# Swapping nanobody side chains against protein ren

The target is protein ren from Enterobacteriaceae: MSAKTMKGKQAILRYLETHKTFTAKDVATECGMTINCITKNALDLERARKIVLVSKVWRTVTYRLATPEEQDGTGAQLH

The starting binder is a nanobody (VHH): DVQLQASGGGSVQAGGSLRLSCVASQNPGLQGLAGWYRQVPGSQRERVALIIAGITDYAGSVEGRFTISRDNAKNSIYLQMNNLKPEDSAVYYCRARNRDEYWGQGTQVTVSS

The site is largely helical. It includes the target's hydrophobic L13, L16 and L65, its charged R14 and E17, and loop residues such as K50. Numbering runs sequentially along each chain, with no antibody scheme, and residues belong to the binder unless marked as the target's. All complexes here are modeled, so structures and binding outcomes are predictions, not measurements.

## Q31S

Q31 in CDR1 rests against target P68. What does a shorter serine do?

Result: Predicted affinity holds about level, and the starting design stays. S31 keeps the contact and adds a backbone hydrogen bond with target Q71, to no evident benefit.

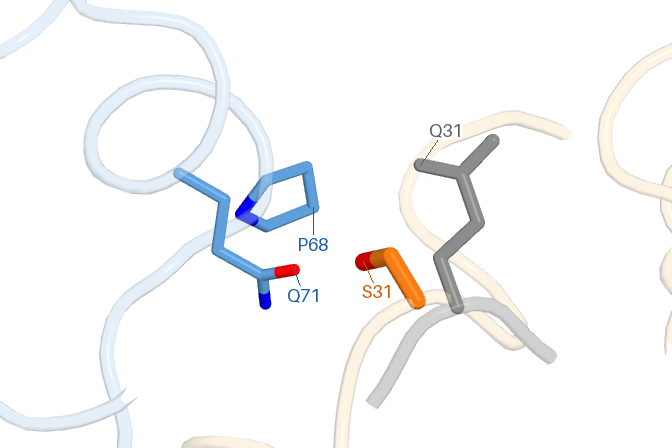
Q31S beside target P68 and Q71, with the old side chain gray, the new one orange and target residues blue. These views use one predicted model apiece and draw its polar contacts as dashes; the text follows the consensus of the predictions, so the two can differ.

## N98T

N98 in CDR3 has no consistent target contact. Does threonine make a difference?

Result: Predicted affinity hardly moves, probably because T98 also finds no lasting partner. The swap is not kept.

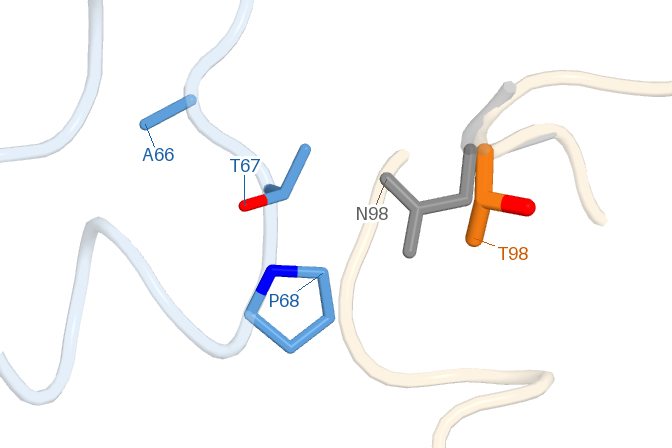
N98T with target A66, T67 and P68.

## D57S and R97N

D57 in CDR2 forms a salt bridge with target R14, while R97 in CDR3 hydrogen-bonds to the backbone of target L16 and E17. What if both become neutral?

Result: Predicted affinity falls, and the variant has no reliable modeled placement. Losing both charged groups may be too much, but neither swap can be singled out.

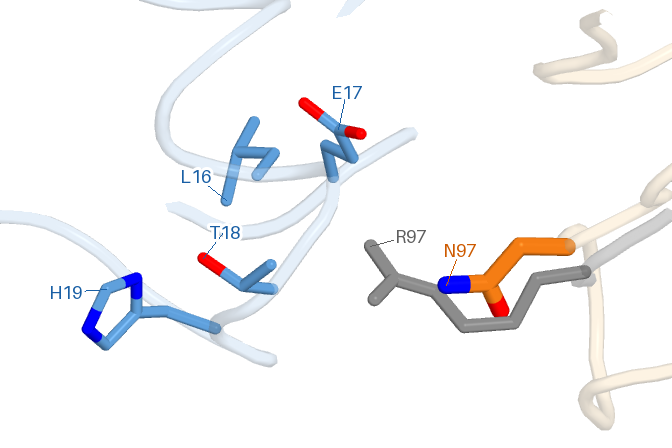
R97N with target L16, E17, T18 and H19.

## L50N and D57Q

L50 in CDR2 lies against target E17, and D57 pairs with target R14. How do two amides compare?

Result: Predicted affinity is about the same, so neither is kept. N50 hydrogen-bonds to target E17, perhaps offsetting the lost salt bridge, as Q57 only grazes target L13 and R14.

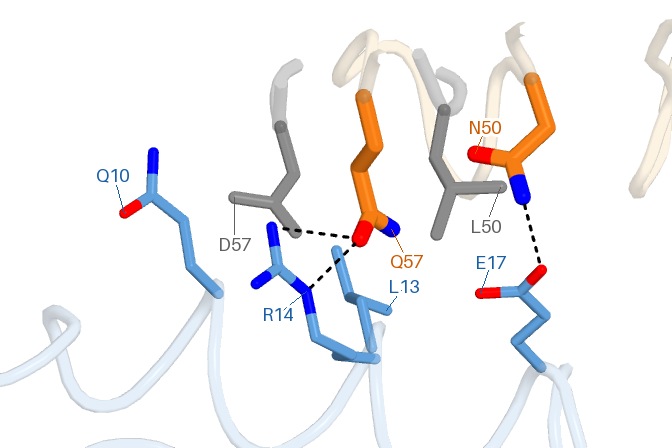
L50N and D57Q with target Q10, L13, R14 and E17.

## R99N

R99 in CDR3 just brushes target K20. Does asparagine change anything?

Result: The swap leaves predicted affinity essentially unchanged and is dropped. N99 is equally peripheral, which suggests the charge matters little here.

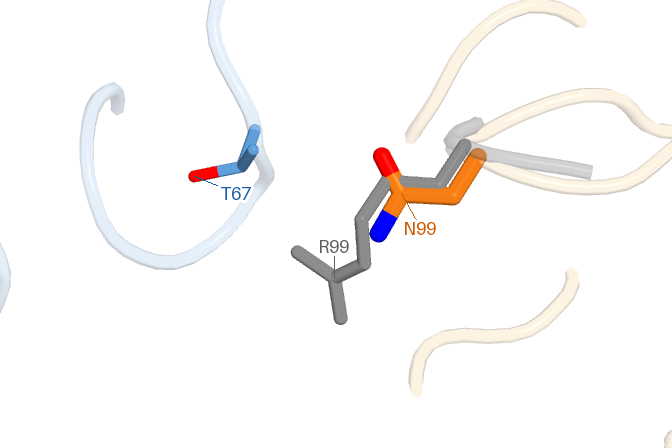
R99N with target T67.

## D57N and R95T

D57 pairs with target R14, and R95 in CDR3 holds target E17 by a salt bridge and a hydrogen bond to its backbone. Can uncharged polar residues stand in?

Result: This variant's predicted affinity falls, and its position is uncertain. Removing two complementary charges is a plausible cause, though their shares are unknown.

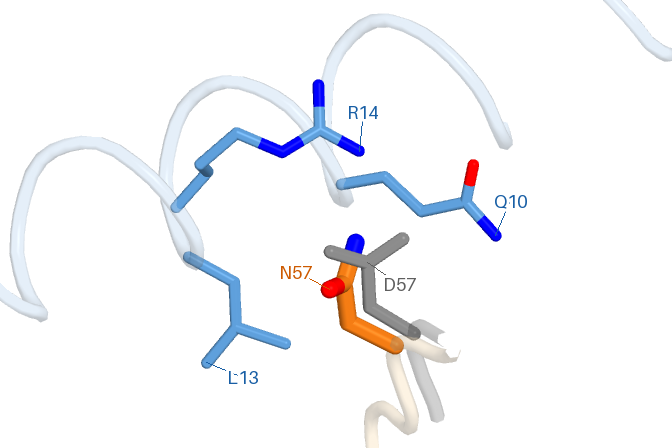
D57N with target Q10, L13 and R14.

## R97L

R97 donates hydrogen bonds to the backbone of target L16 and E17. What happens with a nonpolar leucine?

Result: Predicted affinity stays roughly steady, and the starting design remains the best so far. L97 settles against target L65, so hydrophobic contact may compensate for the missing bonds.

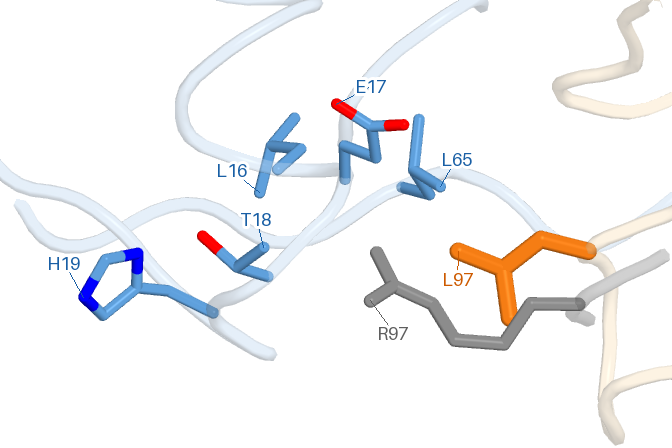
R97L with target L16, E17, H19 and L65.

## L33N and L50M

L33 in CDR1 and L50 both touch target E17. How do a polar asparagine and a flexible methionine fare?

Result: Predicted affinity falls, with no dependable arrangement to inspect. Poorer nonpolar packing is one possible reason.

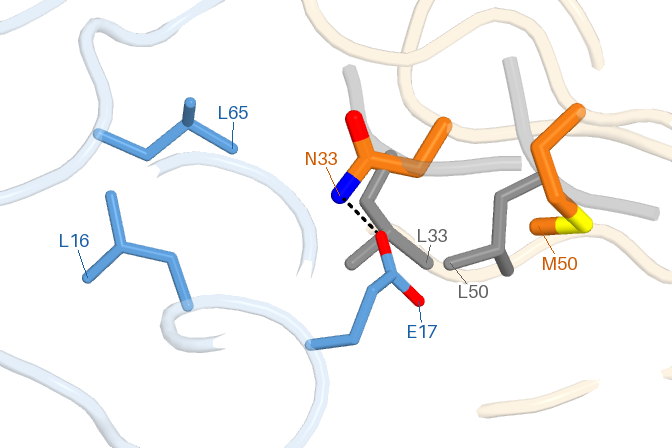
L33N and L50M with target L16, E17 and L65.

## L33N and N98L

L33 meets target E17, whereas N98 lacks a regular partner. What if they trade side chains?

Result: Again predicted affinity falls and the binding mode is unresolved. Both variants share L33N, which casts suspicion on it without isolating it.

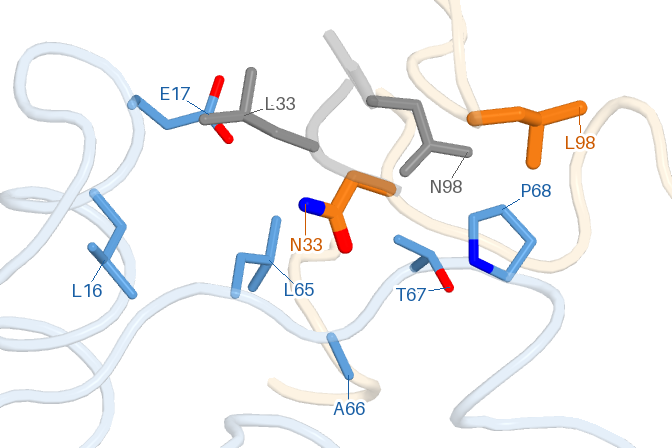
L33N and N98L with target L16, E17 and L65 through P68.

## I52L

I52 in CDR2 sits against target L13 and L65. Does moving its branch point matter?

Result: Predicted affinity rises, making this the best design so far. L52 keeps both partners, L33 now reaches them too, and L50 gains target L13. Leucine's shape seems to let the whole hydrophobic cluster fit more closely.

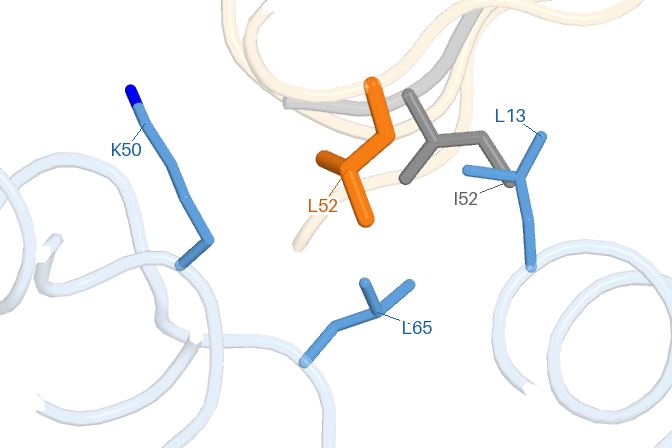
I52L with target L13, K50 and L65.

## L33P

In the I52L design, L33 contacts target L13, L16, E17 and L65. What does proline do here?

Result: Predicted affinity falls sharply, and no convincing complex emerges. Proline probably gives up leucine's reach and may distort the backbone.

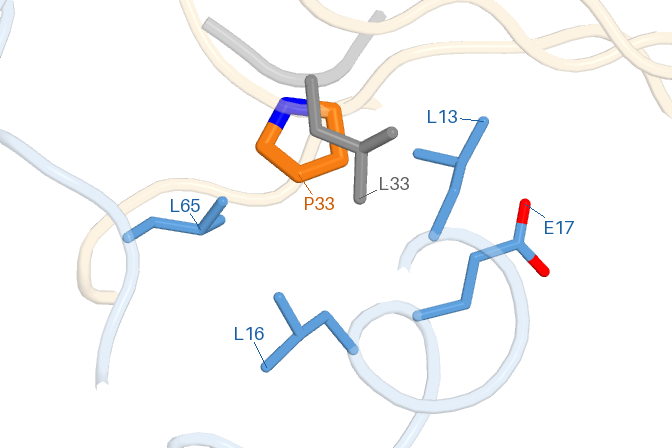
L33P with target L13, L16, E17 and L65.

## A53G

A53 in CDR2 leans on target K50. What follows from removing its methyl group?

Result: Predicted affinity rises, and A53G joins I52L in the best design so far. G53 only skims target K50, while R97 gains contact with target L65. Extra room or backbone freedom may help the loop settle, though the contacts alone do not explain the gain.

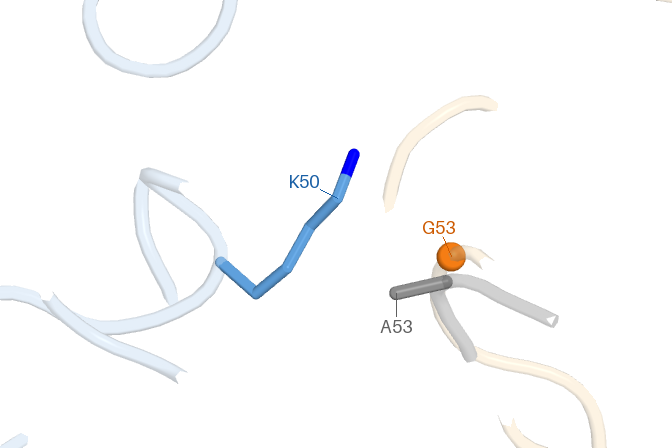
A53G with target K50.

## L52D and G53N

L52 touches target L13, K50 and L65, with G53 at the edge of target K50. Do aspartate and asparagine suit this spot?

Result: There is a large fall in predicted affinity, and the placement is unreliable. Burying a charge among leucines could be costly, as could crowding position 53.

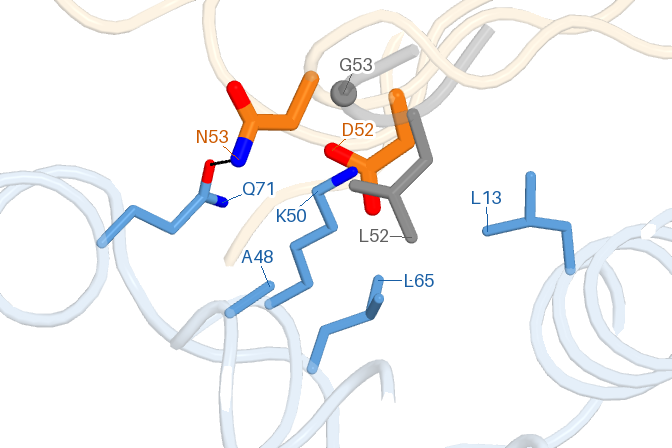
L52D and G53N with target L13, A48, K50, L65 and Q71.

## L50Y

L50 now rests on target L13. How does an aromatic ring compare?

Result: Predicted affinity falls steeply. Y50 lies against target E17 instead, L33 loses target L16, and L52 loses target L65. The bulky ring appears to disturb its neighbors' packing.

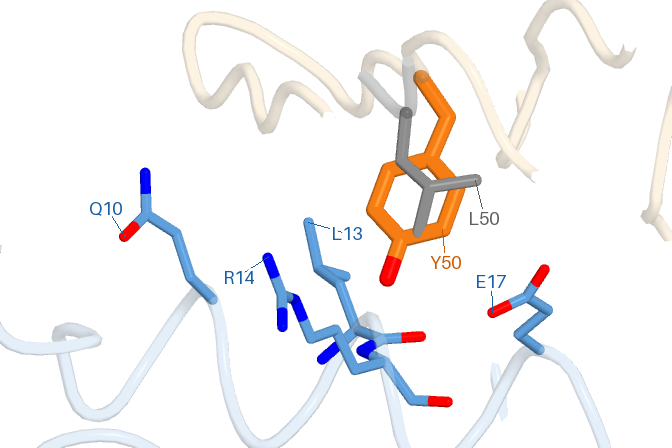
L50Y with target Q10, L13, R14 and E17.

## L50Y and R97Y

L50 contacts target L13, while R97 touches target L65 and bonds to the backbone of target L16, E17 and H19. What about tyrosine at both positions?

Result: Predicted affinity falls far below that of the best design so far, leaving no trustworthy geometry. L50Y alone could account for this, and R97Y does not rescue it.

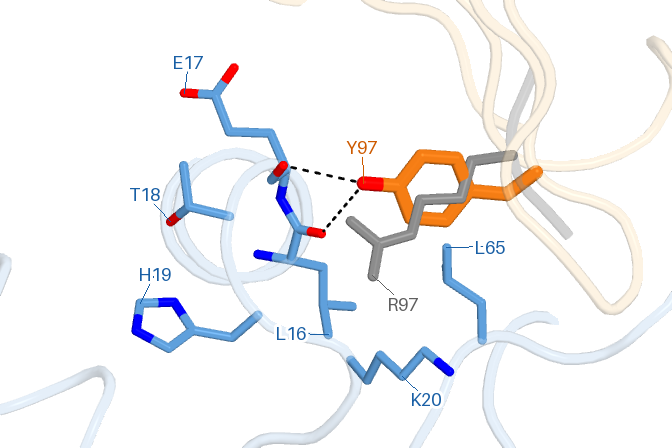
R97Y with target L16 through K20 and L65.

## L50V and D57P

L50 meets target L13, and D57 touches target Q10 while pairing with target R14. How do valine and proline perform?

Result: The pair brings a steep fall in predicted affinity and no clear binding mode. Shorter reach, a lost salt bridge and backbone strain are all possible causes.

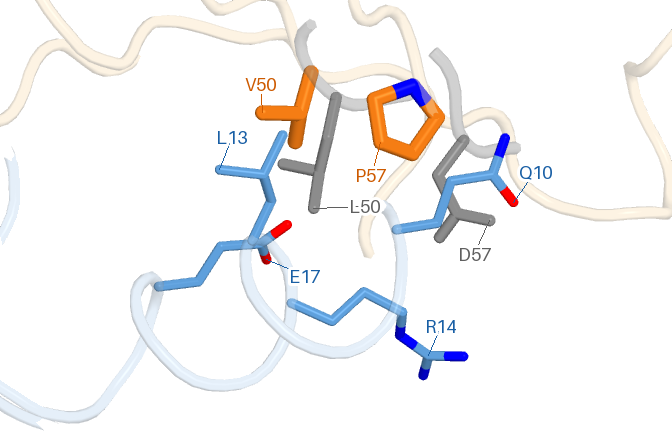
L50V and D57P with target Q10, L13, R14 and E17.

## I55V and R97L

I55 in CDR2 contacts target M1, M6, K9 and L13, and R97 retains its backbone bonds and its contact with target L65. What do valine and leucine do together?

Result: Predicted affinity rises, and both swaps are kept. V55 retains target K9 and L13, L97 lies against target E17, and L50 gains target R14. R97L made little difference in the starting design, so the gain may come from I55V, the pairing or the altered CDR2 background.

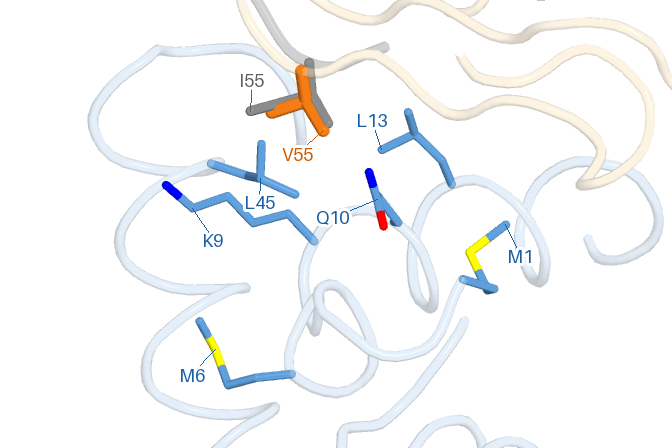
I55V with target M1, M6, K9, Q10, L13 and L45.

## What the target wants

The best design overall carries I52L, A53G, I55V and R97L: DVQLQASGGGSVQAGGSLRLSCVASQNPGLQGLAGWYRQVPGSQRERVALILGGVTDYAGSVEGRFTISRDNAKNSIYLQMNNLKPEDSAVYYCRALNRDEYWGQGTQVTVSS

Its predicted affinity is far above the starting design's, and its interface is modeled with moderate confidence.

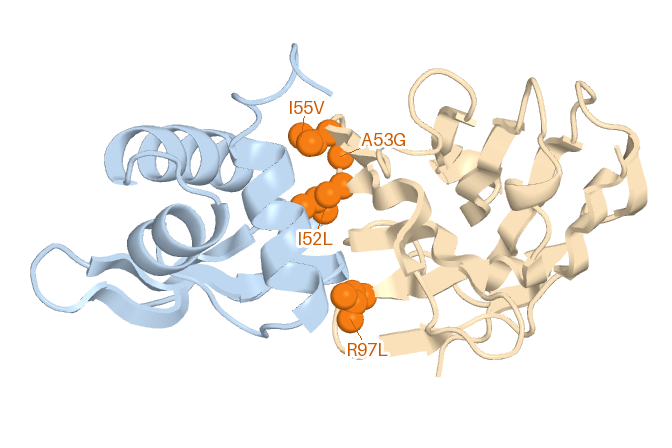
The final complex, with the target pale blue, the binder pale orange and the changed side chains as orange spheres.

The predictions favor leucines at binder positions 33, 50 and 52, covering target L13, L16 and L65, with glycine next door at 53. Valine at 55 and leucine at 97 are favored as a pair in that setting.

Around this core, the favored design keeps polar partners: Y37, R47 and R95 for target E17, T56 for target Q10, and D57 for target R14. None of these is swapped alone, and D57 can give way to glutamine when L50N accompanies it. The single swaps at 31, 98 and 99 matter little.

The predictions argue against proline at 33 and tyrosine at 50. Paired swaps also suggest avoiding asparagine at 33, aspartate at 52, proline at 57, and the loss of D57's charge together with that of R95 or R97.